# Designing a Nanobody Against ClpS: A Walk Through the Interface

The target is ClpS, the bacterial ATP-dependent Clp protease adapter protein.

Target sequence: MSEDDKSPRRIKPDRDGQTAVLDRPKLKRPPLYKVILLNDDYTTQEFVVLILRKFFQKNMEQSIELMRAVHNTGRGVAGVYPYDIAVTKVKQVENLAQQFEMPLRLTIEAE

Starting nanobody, numbered sequentially from its first residue: QVQLVESGGGLVQAGGSLRLSCAASGFTLIKYTVWWYRQAPGKEREWVAAIDLILGEIWYADSVKGRFTISRDNAKNTVYLQMNSLKPEDTAVYYCNVENTTLSGKYYSYWGQGTQVTVSA

Modelled complex:
Amino acid sequence: MSEDDKSPRRIKPDRDGQTAVLDRPKLKRPPLYKVILLNDDYTTQEFVVLILRKFFQKNMEQSIELMRAVHNTGRGVAGVYPYDIAVTKVKQVENLAQQFEMPLRLTIEAE
Amino acid sequence: QVQLVESGGGLVQAGGSLRLSCAASGFTLIKYTVWWYRQAPGKEREWVAAIDLILGEIWYADSVKGRFTISRDNAKNTVYLQMNSLKPEDTAVYYCNVENTTLSGKYYSYWGQGTQVTVSA
Repeated sequence: MSEDDKSPRRIKPDRDGQTAVLDRPKLKRPPLYKVILLNDDYTTQEFVVLILRKFFQKNMEQSIELMRAVHNTGRGVAGVYPYDIAVTKVKQVENLAQQFEMPLRLTIEAE
Repeated sequence: QVQLVESGGGLVQAGGSLRLSCAASGFTLIKYTVWWYRQAPGKEREWVAAIDLILGEIWYADSVKGRFTISRDNAKNTVYLQMNSLKPEDTAVYYCNVENTTLSGKYYSYWGQGTQVTVSA
């Protein structure tokens, strides 16, 4: 019975022309974070649709569906990103929300 | 307190123009859809034009398309209805209305007291 090693093989020449197979170190994925929208009594449905289209790359249908999920369940995941990007998305929304006087709250949670 | 005030109505000859204003105090218009309605004597109130200030979408009734233009000035917290090529059939009291629906499903709606537009032949 043979066990095949499915690890990717790396080939580099050595000094005598022989091929050496080296194990490649396993790269750790960066952790990801959910950006979560929370329901409230004052943010308009149109504002939620706007920010989903503008900052989270949702089309109109996706934005309405997610807005309704936030309405129906109290929360919705707007997207999943590395931490620095998640923070940037939250800041972008907070800046626009201030302009439109919307109290929309967002949280960031590890995935 | 919340208040909407329409202005700019008056008497004008057919073919003339008027600009109506809908000014808000006690709240900001930018988060609302602003509607213009009109009501002629003995008739039901009918919508004329609307603007969604968040999404920037504009709608007109077929009877006024090409003649009426809705616009806004956010600094003055005001929405305008420019009425050109006026006809006697445009004679009515013109009302503005603001509305929105919140994420939690709450609905808000406010009306002004109206401004009279009279178009003479």

Every structure and every verdict on binding below is computed from a modelled interface, not measured in a laboratory.

## CDR2 and CDR3 on the target surface

The first candidate carries D52→G + I54→V + L103→W. It is computed to be strongly unfavorable, so the parent sequence stays as it was. In the parent, the binder's D52 sits near the target's E46, a like charge; I54 lies against E46, F47, L50 and F100; and L103 nestles among N39, V48, M67 and V70. The model finds no reliable arrangement for the new trio, so its contacts can't be compared. Tryptophan's bulk may be hard to fit where leucine sat, but the three substitutions can't be separated.

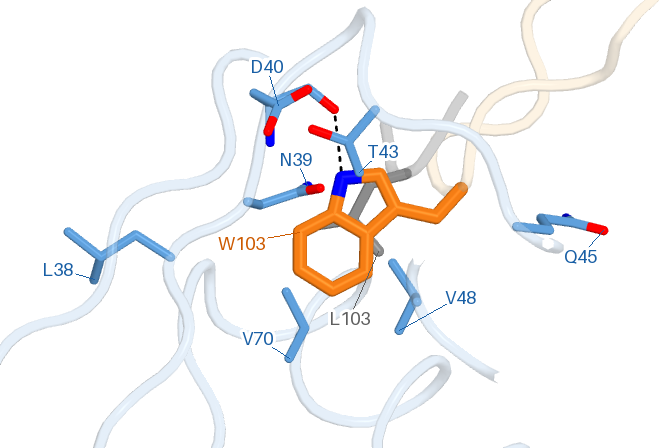
Close-up of L103→W, with the old side chain in gray, the new one in orange and target residues L38, N39, D40, T43, Q45, V48 and V70 in blue. Each close-up shows one of several predicted models, with close polar atoms joined by dashes; the description keeps to bonds found in a majority of the models.

The next candidate combines T102→V + K106→Y. Predicted binding is reduced, and the parent sequence is kept. The side chain of T102 hydrogen-bonds to the backbone of the target's D41, while its own backbone bonds to Q45. V102 still touches D41 and Y42, and adds T43, but both hydrogen bonds are gone. Y106 has no lasting contact, whereas K106 rested against D41. S104 also loses its side-chain bond to the backbone of D40. Valine has no hydroxyl to replace threonine's, which may contribute.

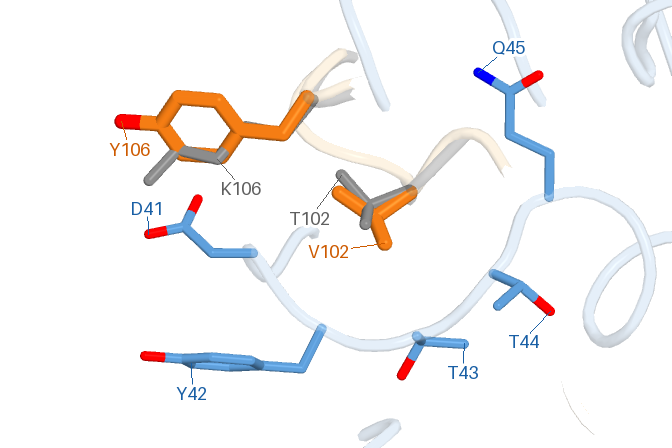
Close-up of T102→V and K106→Y, the old binder laid onto the new pose, with target residues D41, Y42, T43, T44 and Q45.

## CDR1 and its neighbours

A single substitution follows in CDR1: T28→N. It is predicted to be beneficial and is carried forward into the parent sequence. The contacts don't explain this. T28 hydrogen-bonds to the target's E101, while N28 makes only marginal contact with that residue.

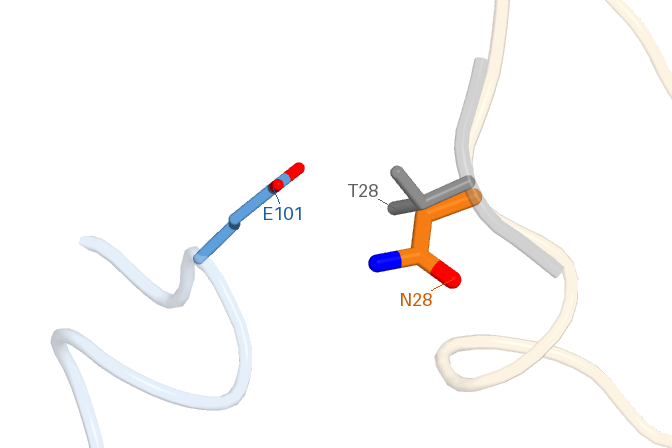
Close-up of T28→N beside the target's E101.

The next candidate, D52→R + I54→M + T101→S, is computed to be favorable, and all three substitutions join the parent sequence. R52 now forms a salt bridge with the target's E46, where D52 had placed a like charge. M54 covers the same residues as I54, and S101 keeps both its backbone pairing and its packing with Q45. Elsewhere, T33 gains a hydrogen bond to E46 and K106 a salt bridge with D41, while K31 loses its contacts with E101 and L103 its backbone bond to H71. Reversing the charge at position 52 is a plausible source of the gain, though the trio was tested together.

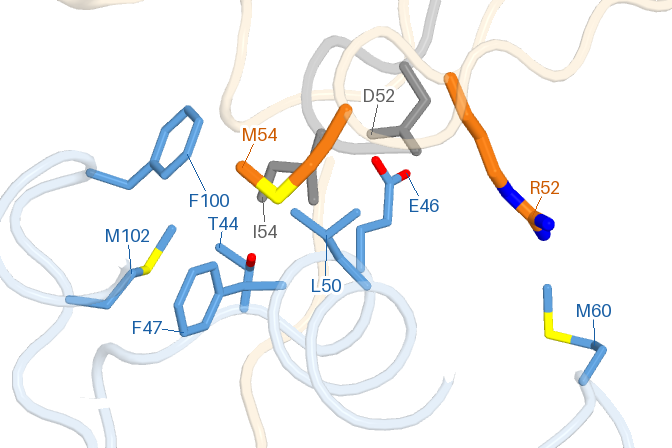
Close-up of I54→M and D52→R, with target residues T44, E46, F47, L50, M60, F100 and M102.

T33→V + N100→L comes next. Predicted binding is improved, and both substitutions are carried forward. V33 gives up T33's hydrogen bond to the target's E46 but still packs against it. L100 lies firmly on T44, which N100 only grazed. The binder's E57 gains a salt bridge with R53, while L55 loses its contact with E46 and T102 its side-chain bond to the backbone of D41. Leucine's larger nonpolar side chain may help cover T44, but the pair can't be divided.

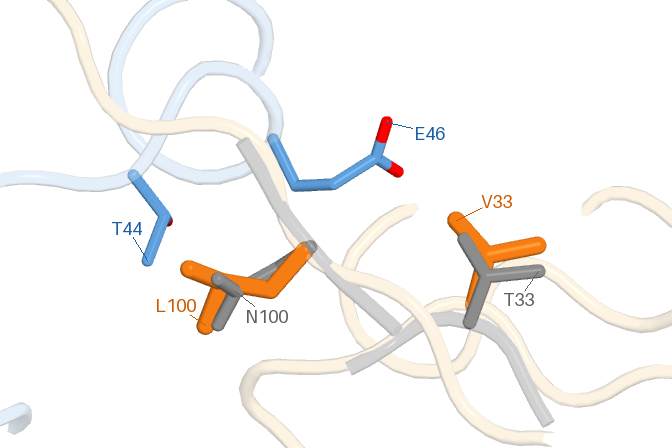
Close-up of T33→V and N100→L, with target residues T44 and E46.

## The CDR3 loop and position 52

Three CDR3 substitutions arrive together: L100→F + T102→K + L103→D. The candidate is predicted to be strongly deleterious, and the parent sequence is unchanged. There, L100 covers the target's T44, T102 touches D41 and Y42, and L103 packs on N39, V48, M67 and V70. No dependable pose emerges for the variant. One likely problem is D103, which would put a charge among largely nonpolar neighbours, but the trial doesn't isolate it.

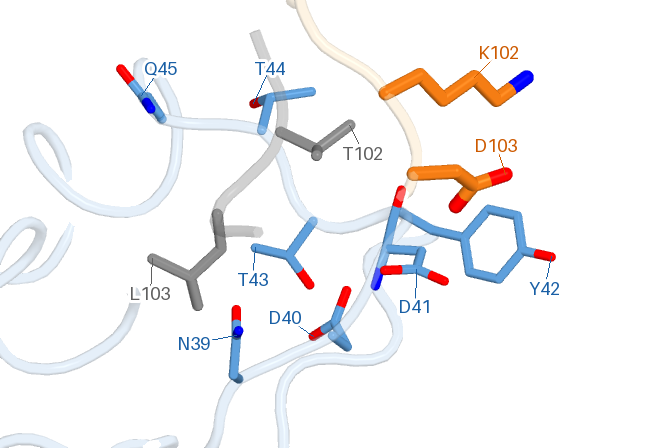
Close-up of L103→D and T102→K, the variant laid onto the earlier design's pose, with target residues N39, D40, D41, Y42, T43, T44 and Q45.

At position 52, R52→K stands alone. It is computed to be unfavorable, so R52 remains. The contacts don't show why: lysine, like arginine, packs on the target's E46 and forms a salt bridge with it. Arginine spreads its charge over a broader group, which may suit this spot better.

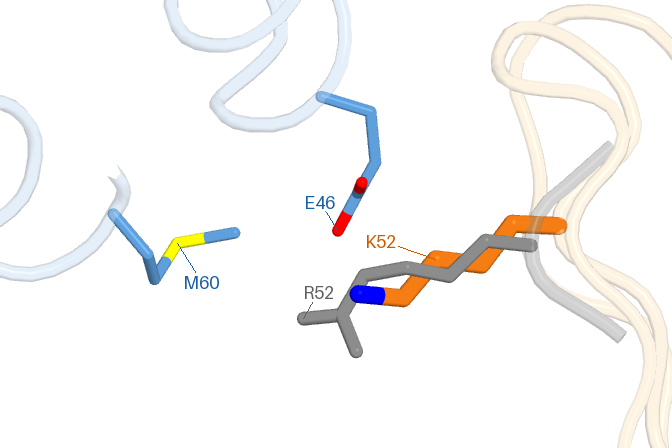
Close-up of R52→K, with target residues E46 and M60.

The following candidate pairs L103→I + S104→E. Predicted binding is essentially unchanged, and the parent sequence is retained. I103 keeps its backbone pairing with the target's T43 and most of its packing, exchanging V70 for T43 and Q45. E104 keeps its backbone bonds to N39 and H71 but loses its other hydrogen bonds, to D40 and D41, and brings a like charge near D41. K106 also loses its packing on D41. Gains and losses may offset each other here; the pair doesn't reveal either one's share.

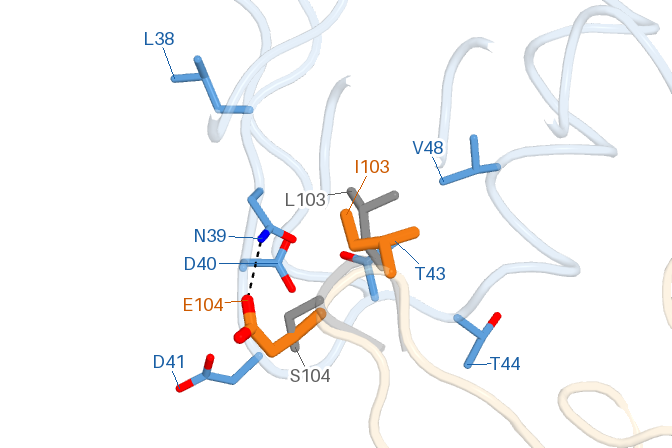
Close-up of L103→I and S104→E, with target residues L38, N39, D40, D41, T43, T44 and V48.

## CDR2 along the helix

L55→V + S101→G is the next pair. It is predicted to be deleterious, and neither substitution is kept. V55 still packs on the target's V49 and L50, and its backbone gains a hydrogen bond to R53. G101 keeps the backbone pairing with Q45 but, lacking a side chain, no longer packs on it. R52 shifts its packing from E46 to M60. Both new residues are smaller, so lost side-chain surface may matter, without showing which position costs more.

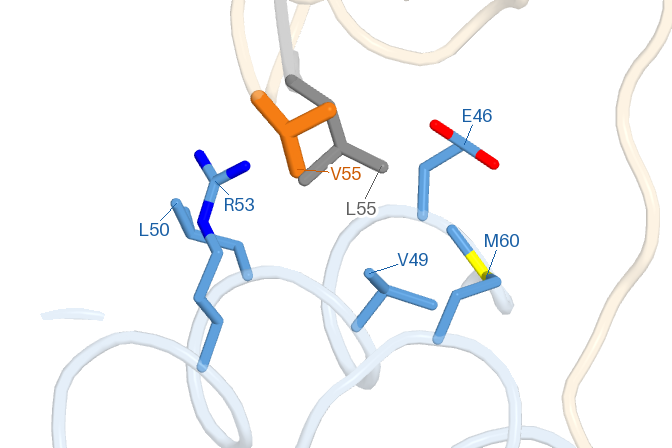
Close-up of L55→V, with target residues E46, V49, L50, R53 and M60.

Another CDR2 pair is R52→D + M54→I. Predicted binding is reduced, and the parent sequence stands. D52 replaces a salt bridge with a like charge close to the target's E46, while I54 touches everything M54 did. K31 and L55 gain contacts with E101 and E46, respectively, but V33 loses E46, E57 loses its salt bridge with R53, and S104 loses its backbone bond to H71. Charge repulsion at position 52 is the likeliest reason, though this pair alone can't prove it.

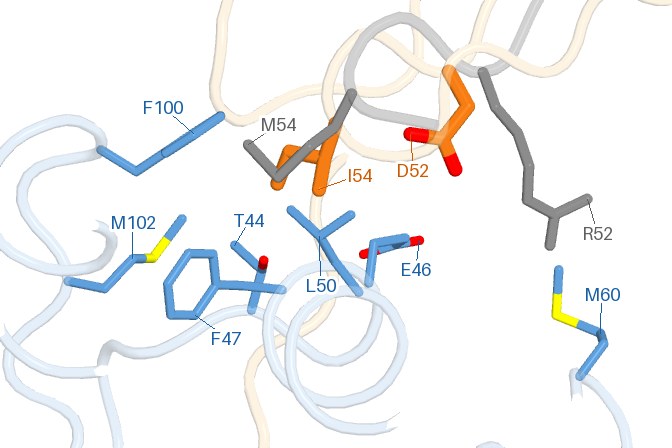
Close-up of M54→I and R52→D, with target residues T44, E46, F47, L50, M60, F100 and M102.

E57→D + S101→G + L103→F spans CDR2 and CDR3. The candidate is computed to be unfavorable and is not carried forward. D57 preserves the salt bridge with the target's R53. G101 again loses its packing on Q45, and T102 loses Y42. F103 keeps L103's neighbours and also reaches L37, L38, T43 and L104. More contact doesn't bring better predicted binding here; the larger ring may fit less comfortably, but the three effects remain tangled.

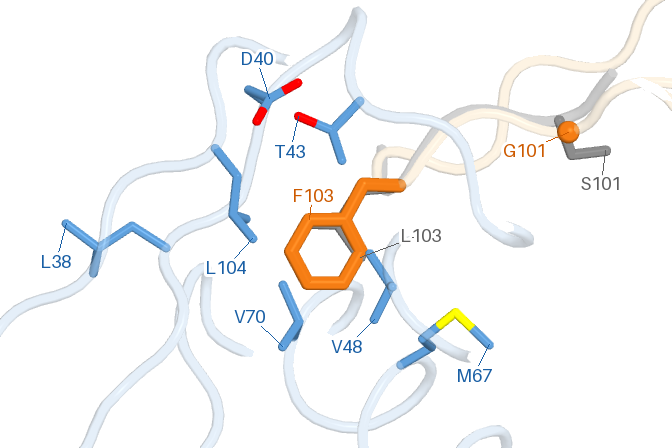
Close-up of L103→F and S101→G, with target residues L38, D40, T43, V48, M67, V70 and L104.

## Positions 103, 54 and 100

L103→A is tested by itself. It is predicted to be strongly deleterious, so L103 stays. A103 keeps the backbone pairing with the target's T43 but loses all the packing on N39, V48, M67 and V70. With nothing else substituted, the loss points to the side chain: alanine is probably too small to fill leucine's place.

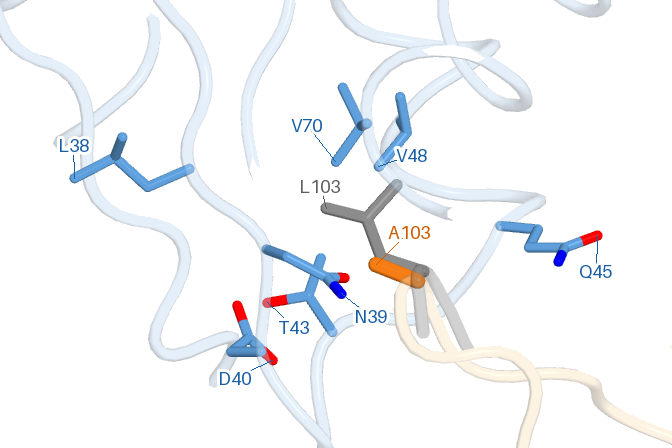
Close-up of L103→A, with target residues L38, N39, D40, T43, Q45, V48 and V70.

Two aromatic residues enter together in M54→F + L100→F. Predicted binding is greatly reduced, and the parent sequence is kept. The binder's F54 still touches the target's L50 and F100 but loses E46 and F47. At position 100, phenylalanine covers T44 as leucine did. K31 gains a salt bridge with E101, while L55 loses V49 and S104 loses its side-chain bond to the backbone of D40. A rigid ring may adapt less well than flexible methionine, although either substitution could be responsible.

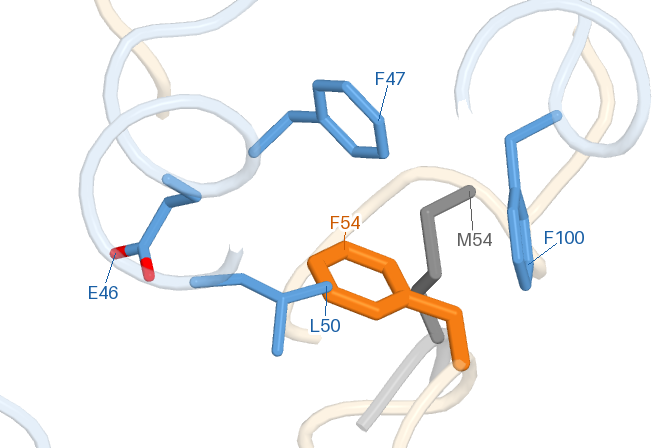
Close-up of M54→F, the old binder laid onto the new pose, with target residues E46, F47, L50 and F100.

M54→I + S101→T restores the starting residues at both positions. The change is predicted to be neutral, and the parent sequence remains. I54 and T101 reproduce the contacts of M54 and S101. K31 gains a hydrogen bond to the backbone of the target's E101, while R52 loses its packing on E46. The similar size and nonpolar character of isoleucine and methionine may make them interchangeable here.

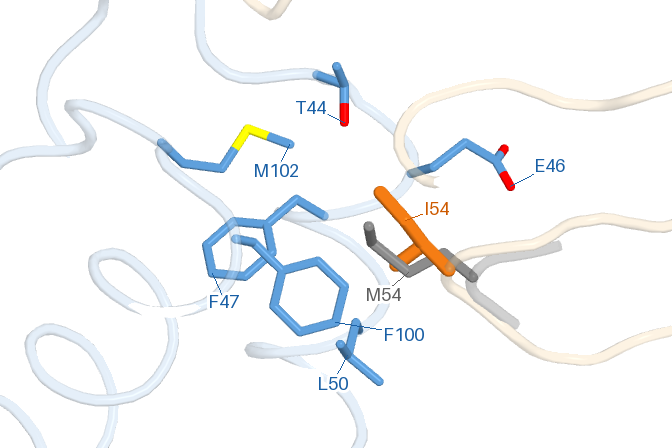
Close-up of M54→I, with target residues T44, E46, F47, L50, F100 and M102.

## From CDR2 to the end of CDR3

L55→Y is a lone substitution in CDR2. It is computed to be unfavorable, leaving L55 in place. Y55 still packs on the target's V49 and L50, but the binder's I30 loses its contact with F100. Tyrosine's greater bulk may disturb the neighbouring contacts.

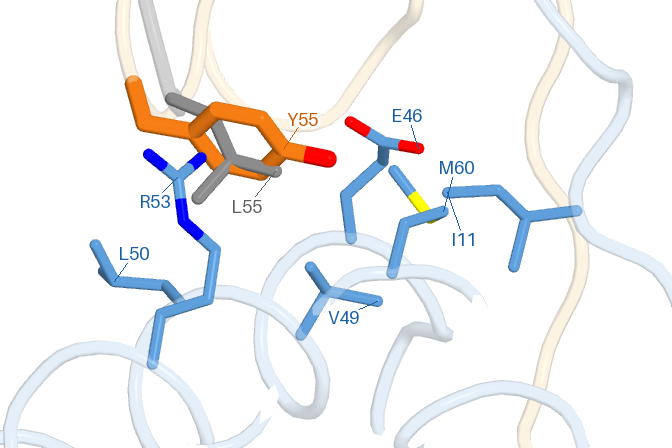
Close-up of L55→Y, the old binder laid onto the new pose, with target residues I11, E46, V49, L50, R53 and M60.

V33→K + M54→V joins CDR1 to CDR2. The pair is predicted to be strongly deleterious, and the parent sequence is unaltered. The contacts offer little explanation: K33 still packs on the target's E46, and V54 touches the same residues as M54. K31 gains a bond to the backbone of E101, and S104 loses its backbone bond to H71. Neither substitution can be singled out.

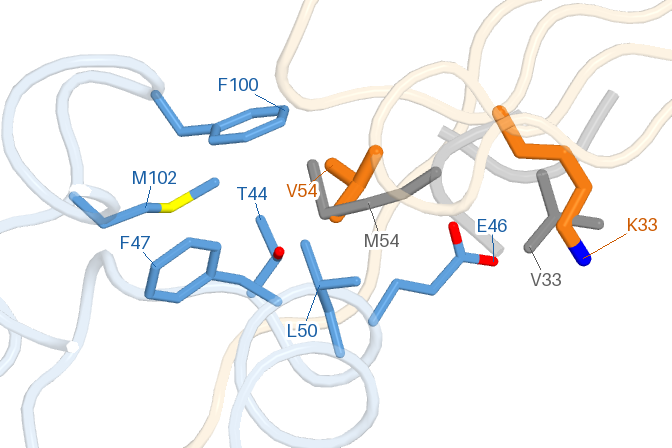
Close-up of M54→V and V33→K, with target residues T44, E46, F47, L50, F100 and M102.

G56→D + K106→R follows. Predicted binding is unchanged, and neither substitution is adopted. Position 56 has no lasting contact before or after. R106 keeps K106's packing on the target's D41 and adds a salt bridge, while T102 regains its side-chain bond to the backbone of D41. Lysine already supplies a positive charge here, which may be why arginine adds no predicted benefit.

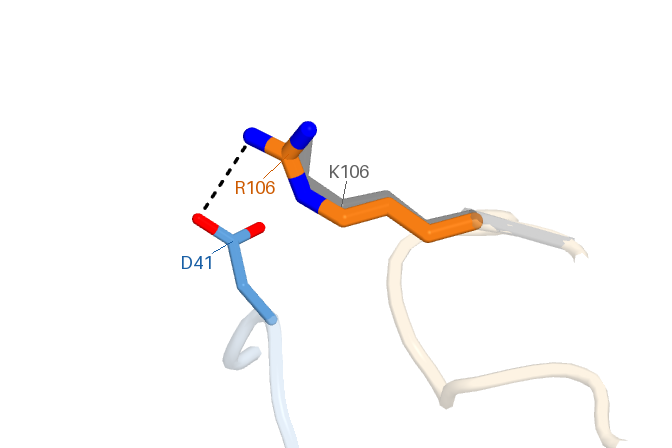
Close-up of K106→R beside the target's D41.

## The complete interface

The overall best is therefore the parent sequence established by T33→V + N100→L. Relative to the start, it carries T28→N, T33→V, D52→R, I54→M, N100→L and T101→S, and its predicted binding is greatly improved.

Final nanobody sequence: QVQLVESGGGLVQAGGSLRLSCAASGFNLIKYVVWWYRQAPGKEREWVAAIRLMLGEIWYADSVKGRFTISRDNAKNTVYLQMNSLKPEDTAVYYCNVELSTLSGKYYSYWGQGTQVTVSA

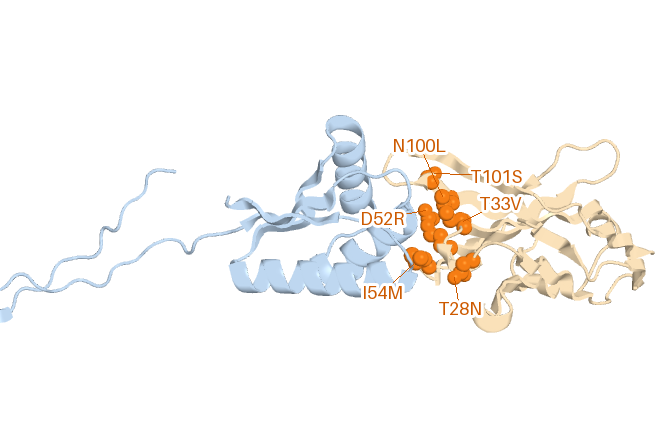
The whole final complex, with the target in pale blue, the binder in pale orange and the side chains that differ from the start as orange spheres.

## What this target wants from a binder

The predictions favor a medium-sized nonpolar side chain at position 103, set among the target's N39, V48, M67 and V70. Leucine serves well, and isoleucine was tolerated alongside S104→E. Alanine is clearly too little; tryptophan, phenylalanine and aspartate appeared only in unfavorable combinations.

Opposite the target's E46, position 52 favors arginine. Lysine alone was worse despite its similar contacts, and aspartate is best avoided, though its return was tested only with M54→I. Next to it, position 54 suits methionine or isoleucine; valine and phenylalanine came only in poor combinations. Position 55 favors leucine over tyrosine, and valine also fared poorly, but in a pair.

In CDR3, leucine at position 100 is a sensible choice over T44, while phenylalanine there remains doubtful. Serine or threonine suits position 101; glycine kept the backbone pairing with Q45 but appeared only in weaker-scoring candidates. Threonine is the safer choice at 102, and a positive charge at 106 suits D41. In CDR1, valine at 33 is favored within its pair, and asparagine at 28 for reasons the contacts don't reveal.

The broader lesson is to match charge and size to the local surface, and not to assume that more contacts mean better predicted binding.